Side-chain swaps in a minibinder against a STAS/SEC14 domain-containing protein from Cytophagales

Target sequence: MLTVAANERYDLKCDLNKNRMFITIKGLWKSKEGYLEDLEDACRKMQSGFTIHVDLTSMKPCGDIGIVHEHAQNTLMRYGLANTAEVQEDRALLRLTMAKYSDKSGMKKRVFFSHAEAEQWLDSLAK

Starting binder sequence: NPKHVNPKTKKELIAEQKRIAKKALSQLQEVIEEMKKEGMSKKEIKEAGMVLYDNFETSFIKEFENKSDSKIVINSAKQIAKDVKKETKKLLAQ

A model of the two together, with the target as the first chain:
Amino acid sequence: MLTVAANERYDLKCDLNKNRMFITIKGLWKSKEGYLEDLEDACRKMQSGFTIHVDLTSMKPCGDIGIVHEHAQNTLMRYGLANTAEVQEDRALLRLTMAKYSDKSGMKKRVFFSHAEAEQWLDSLAK
Amino acid sequence: NPKHVNPKTKKELIAEQKRIAKKALSQLQEVIEEMKKEGMSKKEIKEAGMVLYDNFETSFIKEFENKSDSKIVINSAKQIAKDVKKETKKLLAQ
């Protein structure tokens, strides 16, 4: 597991054996300088066809989320993202807020309420 | 041999709208309190809270437009969304 970035707002880690990026958002999700640059650095560690595991269980959406998410999704897709497992708490506000952005990206995303189920699904796609 | 479950009735869809709206308001209140704890200004909290409401409203109405062609169900979703907007503004004014 290679750590590309880790700070008070997010972690970006890469598992080169699985060809999988792990993204964790921590607390109120506000713009933080360098996130999109760090994300692109993480993408450069991946091979095309990579998967991501996005942990939103500690995220609280705050304002500018749409613009940053659109740019992030475009970067991931440009580098050959194949599938996204997004782990959330089962919360109506978060689910409906995030649904708005997934409709625009063309990203192949599934939502989970368990990290184990998310990893199991992503692992099944590799086989 | 039917392979599909029966679709939800109008009554069931409206009850679902009310449950989702109630949960969303409770969760919005929690997020507002967290914004206060992180030291956000009243102006910042109001702006961020209204963006959250706008995103909720868009997705909420679209979800029920996708589930039903009924004007009763769709108009109920729109009215419930207006009620959520009013409560959101009250929360943000505090």

All structures and binding outcomes here were predicted by computer, and none was measured.

The first candidate swapped binder isoleucine 20 to leucine, and predicted affinity held steady. Ile20, in the first helix, had only grazed the target's Ala92, Arg95 and Leu96, and leucine still brushed Ala92 and Arg95. Exchanging similar side chains at this edge apparently mattered little, and the starting design remained the current lead.

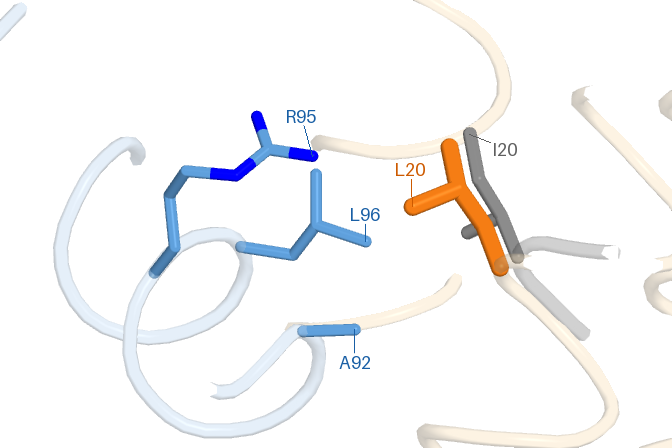
Isoleucine 20 to leucine near target Ala92, Arg95 and Leu96, with the old side chain gray, the new one orange and target residues blue. Throughout, dashed lines are the polar contacts of just the one model drawn; the text goes by what most predictions agree on, which may be fewer bonds.

Combining isoleucine 20 to leucine with leucine 28 to glutamate and glutamate 30 to tyrosine weakened the modelled interaction, and no reliable binding arrangement emerged. Binder Leu28 had rested against the target's Leu93, while Glu30 had formed a salt bridge with its Arg91. Since the swap at 20 was harmless alone, suspicion fell on the other two, perhaps on placing a charge beside hydrophobic Leu93.

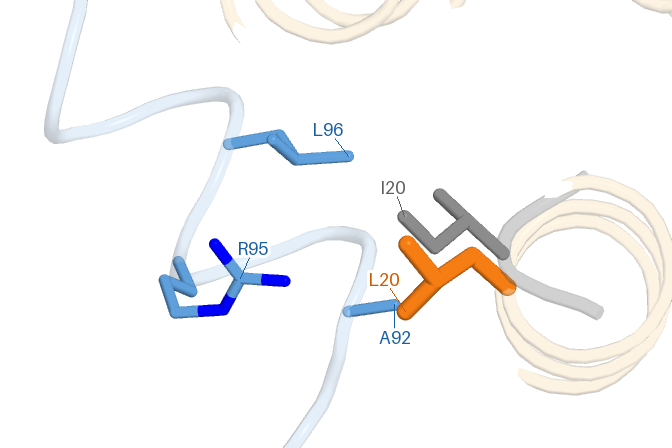
Isoleucine 20 to leucine beside target Ala92, Arg95 and Leu96.

Swapping glutamine 79 to glutamate left the prediction essentially level, and the change was not kept. Neither side chain, in the third helix, made lasting contact with the target. Binder Glu30 lost its salt bridge to target Arg91 at no evident cost, suggesting that this pairing was dispensable.

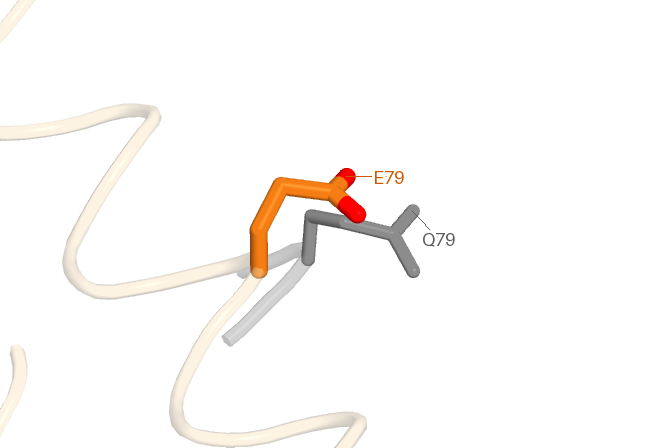
Glutamine 79 to glutamate, with no target residue near enough to draw.

A candidate with alanine 24 to arginine and serine 59 to methionine came out behind in the prediction and could not be placed with confidence. Ala24 had lightly touched the target's Ala92 and Leu93. Ser59, in the second helix, had lain against target Leu96 and hydrogen-bonded to its backbone. Methionine lacks the hydroxyl for that bond, and arginine brought charge to a nonpolar patch, so either could have been responsible.

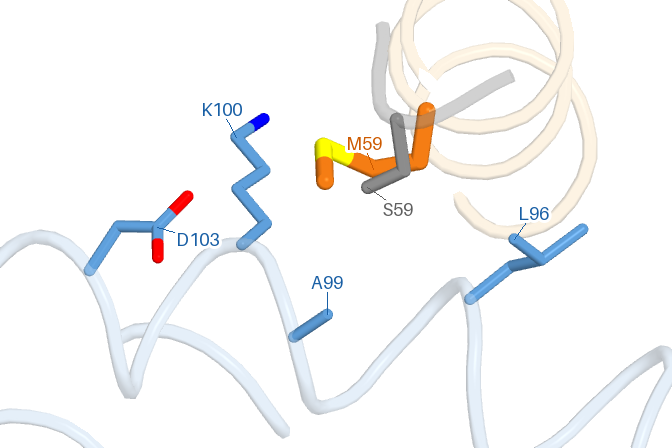
Serine 59 to methionine among target Leu96, Ala99, Lys100 and Asp103.

With alanine 24 to histidine alone, predicted affinity rose sharply. The ring settled against target Leu93, which alanine had scarcely reached. Binder Leu52 also gained contact with Leu93, while Phe60 eased away from target Leu96. Better burial of Leu93 probably explained the gain, and this candidate became the current lead.

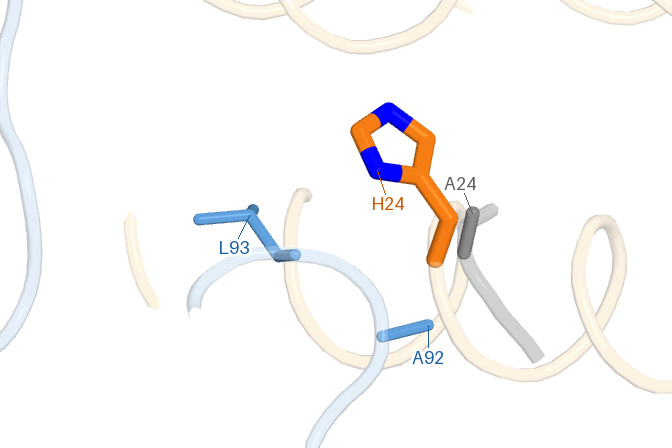
Alanine 24 to histidine next to target Ala92 and Leu93.

Threonine 9 to glutamine, histidine 24 to tryptophan and methionine 40 to isoleucine together strengthened the modelled interaction. Tryptophan's broader ring covered the target's Ala92 as well as Leu93. Position 9 stayed off the interface, and loop residue 40 gave up target Cys62 for a glancing touch on target Leu28. Binder Glu44 gained a salt bridge to target Lys30, while binder Leu28 and Leu52 withdrew from Leu93 and Ala48 from Cys62. Tryptophan was a plausible contributor, though not tested alone, and all three swaps entered the current lead.

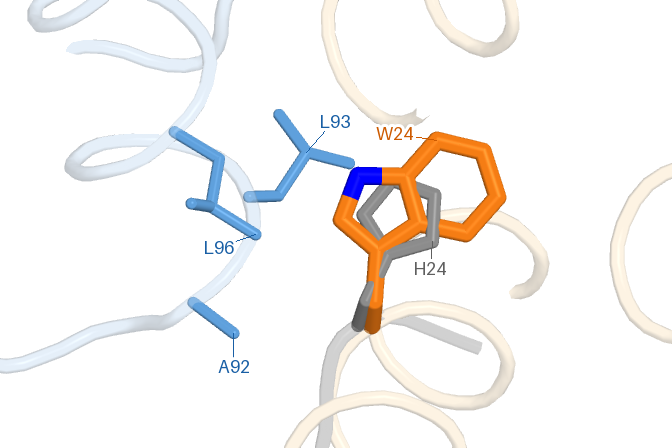
Histidine 24 to tryptophan beside target Ala92, Leu93 and Leu96.

Changing asparagine 55 to phenylalanine was predicted to be harmful. The asparagine, in the second helix, had hydrogen-bonded to the target's Lys100 and Tyr101. The ring lay against both and against Thr97 but could not replace those bonds, and binder Ser59 lost its bond to the Lys100 backbone. This site seemed to value a polar partner above added surface.

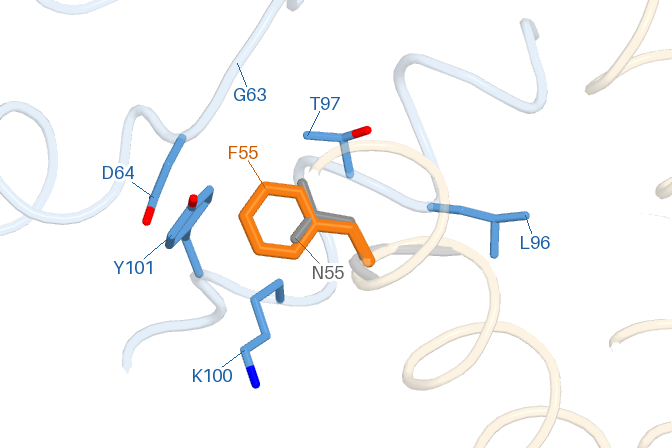
Asparagine 55 to phenylalanine near target Thr97, Lys100 and Tyr101.

Serine 59 to tyrosine, paired with glutamate 63 to arginine, fell far behind in the prediction. Serine had bonded to the backbone of target Leu96 and Lys100, whereas tyrosine merely leaned on Ala99 and Lys100, and binder Asn55 lost its hold on Lys100. The charge reversal at 63 also removed a salt bridge to target Arg95. Either swap might account for the decline.

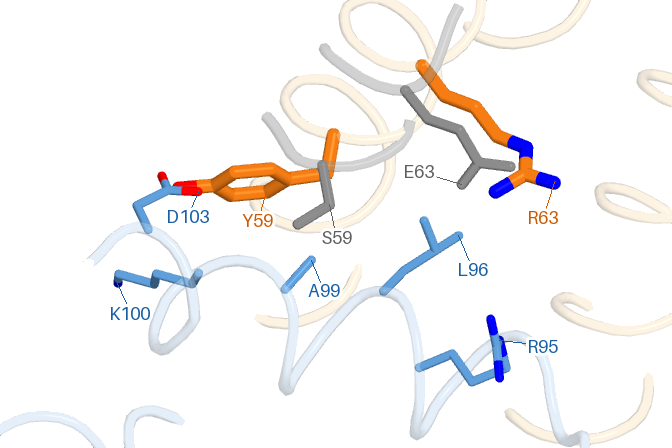
Serine 59 to tyrosine and glutamate 63 to arginine near target Arg95, Leu96, Ala99 and Lys100.

Predicted affinity dropped steeply with glutamate 34 to aspartate and leucine 52 to arginine, and the binder found no dependable placement. Glu34 had lain along the target's Leu28 and Lys60, forming a salt bridge with the lysine, and Leu52 had covered its Pro61 and Cys62. Aspartate may have been too short, or arginine too long and charged for that nonpolar loop surface.

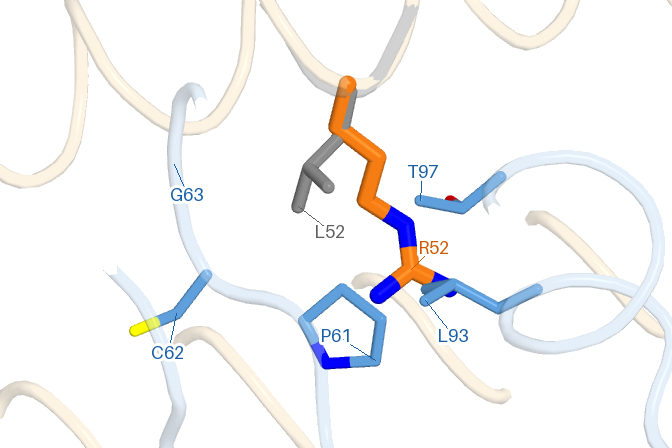
Leucine 52 to arginine, laid onto the earlier design's pose, near target Pro61, Cys62 and Leu93.

The modelled interaction became much weaker with glutamate 34 to methionine and leucine 52 to tyrosine. Methionine kept contact with target Leu28 and Lys60 but forfeited the salt bridge. Tyrosine reached target Thr97 and hydrogen-bonded to the backbone of Pro61, Cys62 and Gly63. Although further contacts formed elsewhere, binder Val51 left target Gly63 and Asp64, and the bridge from Glu44 to target Lys30 broke. The new bonds evidently did not make up for what was disturbed.

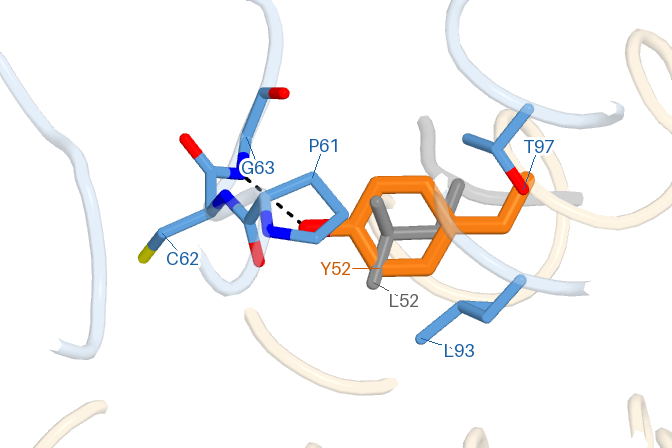
Leucine 52 to tyrosine near target Pro61, Cys62, Gly63 and Thr97.

Glutamine 27 to tyrosine with valine 51 to leucine was predicted to be very harmful, leaving the binder's position uncertain. Gln27 had nestled against the target's Arg91 and Leu93 while bonding to the backbone of Ala92 and Leu93. Val51 had sat against target Gly63 and Asp64. Losing the amide's bonds was a likely cause, though crowding by leucine could not be excluded.

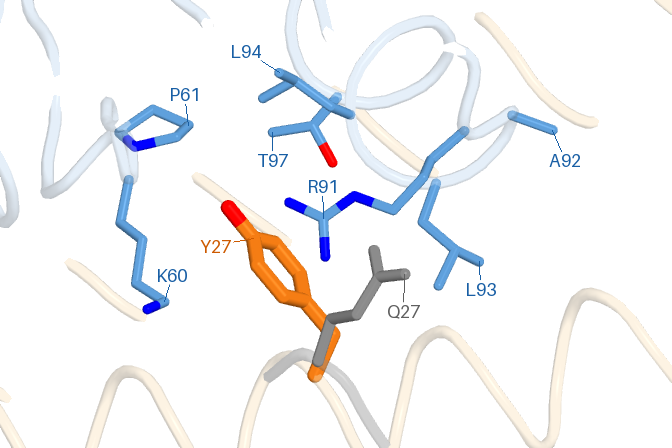
Glutamine 27 to tyrosine near target Arg91, Ala92 and Leu93.

Leucine 52 to methionine, on its own, lowered predicted affinity greatly. Methionine retained target Pro61 and Cys62 and added Leu93, so the contacts did not explain the loss. Leucine's branched, less flexible shape may simply have fitted better.

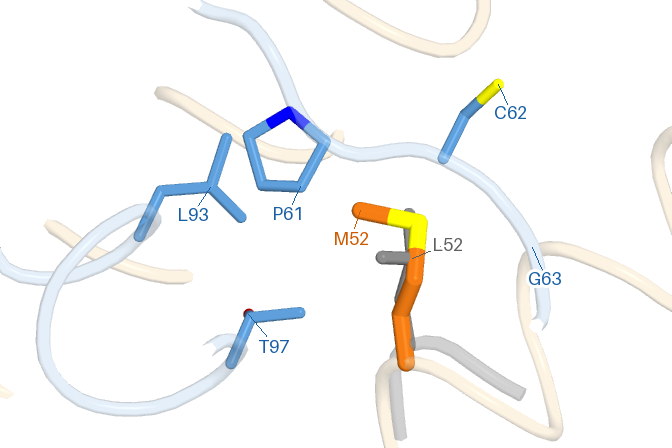
Leucine 52 to methionine among target Pro61, Cys62 and Leu93.

The candidate carrying glutamate 63 to tyrosine came out far behind in the prediction. The salt bridge to target Arg95 disappeared, and tyrosine found no stable contact in its place. As a lone swap, it pointed to an important role for this charge pair.

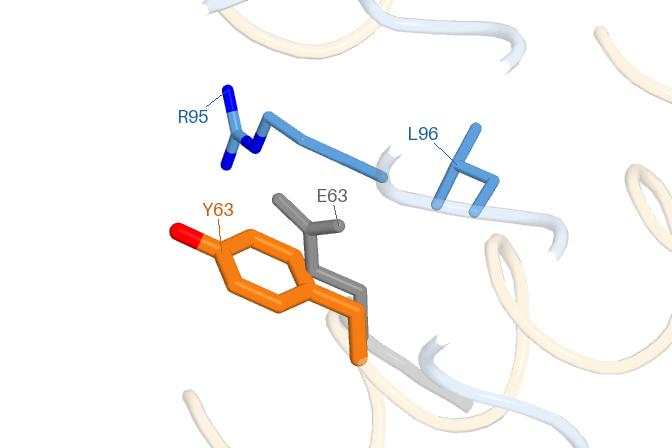
Glutamate 63 to tyrosine beside target Arg95 and Leu96.

When glutamate 38 was swapped to glutamine, the modelled interaction weakened. Glutamine still lay against target Leu28 but lost the salt bridge to Arg9, and a new contact between binder Ile40 and target Lys30 did not compensate. With side-chain shape nearly unchanged, the missing charge was the likely reason.

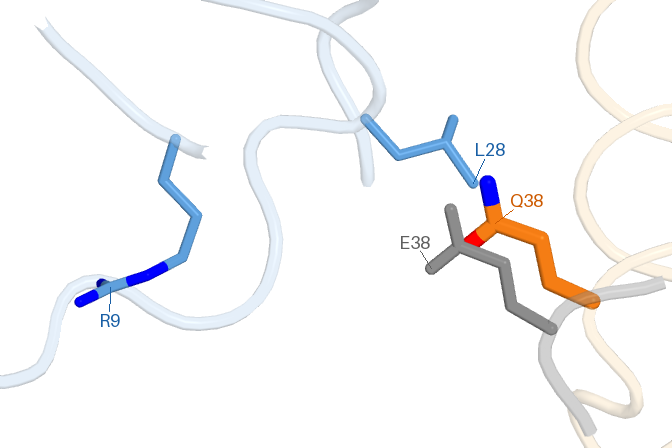
Glutamate 38 to glutamine next to target Arg9 and Leu28.

Predicted affinity fell with alanine 48 to isoleucine and phenylalanine 56 to tyrosine. Isoleucine pressed against the target's Cys62 and Gly63, which alanine had only skimmed, and tyrosine kept phenylalanine's contact with target Leu96. The contacts showed no clear fault, although crowding of the loop or a hydroxyl in nonpolar surroundings could have played a part.

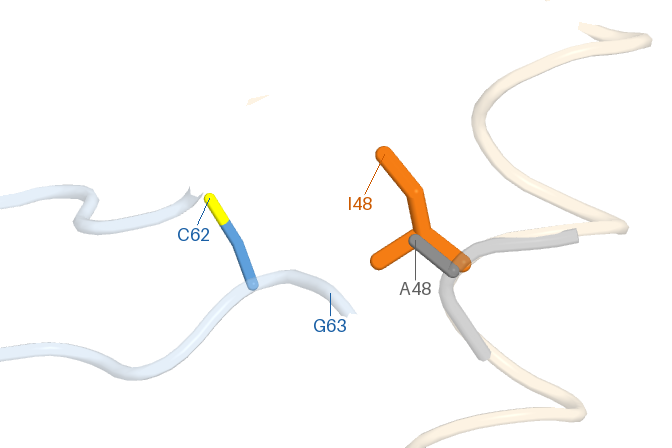
Alanine 48 to isoleucine beside target Cys62 and Gly63.

Asparagine 55 to aspartate, together with phenylalanine 60 to leucine, came out ahead in the prediction. Aspartate traded hydrogen bonds to target Lys100 and Tyr101 for a salt bridge with Lys100, while position 60 remained at the fringe of target Leu96. Binder Val31 and Leu52 closed onto target Leu93, though Ser59 lost its bond to the Lys100 backbone. The charge pair was an appealing explanation, but the swaps were not separated, and both joined the current lead.

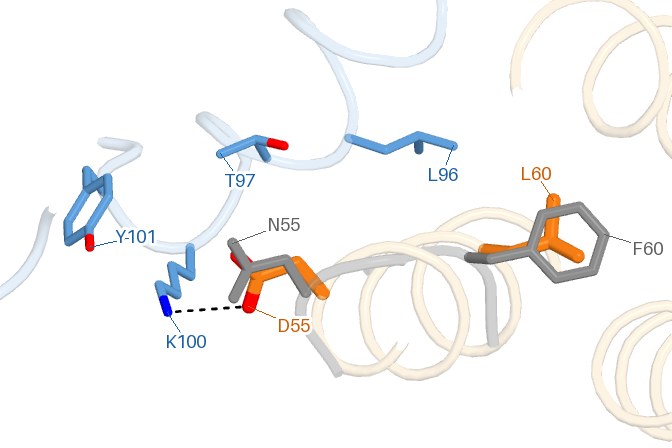
Asparagine 55 to aspartate and phenylalanine 60 to leucine near target Leu96, Lys100 and Tyr101.

Leucine 52 to threonine with aspartate 55 back to asparagine weakened the modelled interaction, and neither was kept. Threonine bonded to the backbone of target Gly63 but gave up Pro61 and Leu93, and binder Val31 lost target Cys62. Asparagine recovered its hydrogen bonds at the expense of the salt bridge to target Lys100. Reduced hydrophobic cover and lost charge could both have contributed.

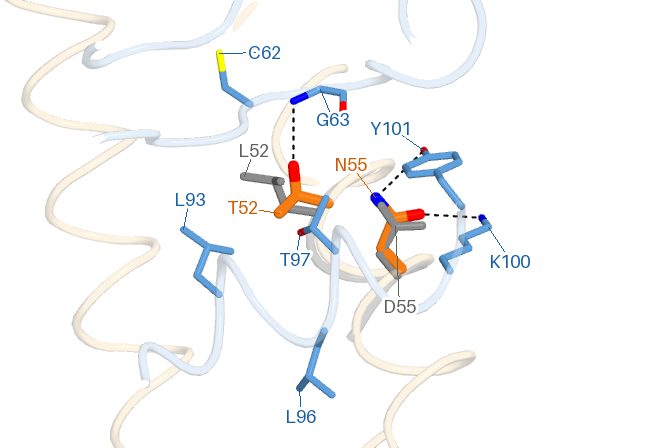
Aspartate 55 to asparagine and leucine 52 to threonine near target Gly63, Leu93, Lys100 and Tyr101.

The best design overall therefore differed from the start by Gln9, Trp24, Ile40, Asp55 and Leu60. It had a confidently modelled interface and came out far ahead of the starting binder in the prediction.

Final binder sequence: NPKHVNPKQKKELIAEQKRIAKKWLSQLQEVIEEMKKEGISKKEIKEAGMVLYDDFETSLIKEFENKSDSKIVINSAKQIAKDVKKETKKLLAQ

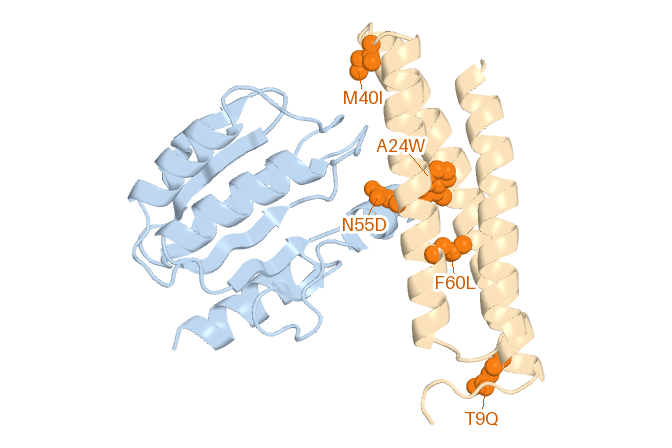
The final complex, with the target pale blue, the binder pale orange and side chains that differ from the start as orange spheres.

The predictions favored a binder that covered the target's Leu93, Leu96 and the loop around Pro61 and Cys62. That meant a ring at binder position 24 and leucine at 52, supported by nonpolar Val31, Met35, Val51 and Phe56, with Gln27 and a small Ser59 bonding to the target's backbone. Around this core they favored acidic side chains: Glu63 for target Arg95 and Glu38 for Arg9, both supported by single swaps, and, less certainly, Glu34 for Lys60 and Asp55 for Lys100. They disfavored removing those charges, placing phenylalanine at 55, or replacing Leu52, even with methionine. Bulkier residues at 27, 48, 51 and 59 also appeared only in weaker candidates, although always alongside another swap.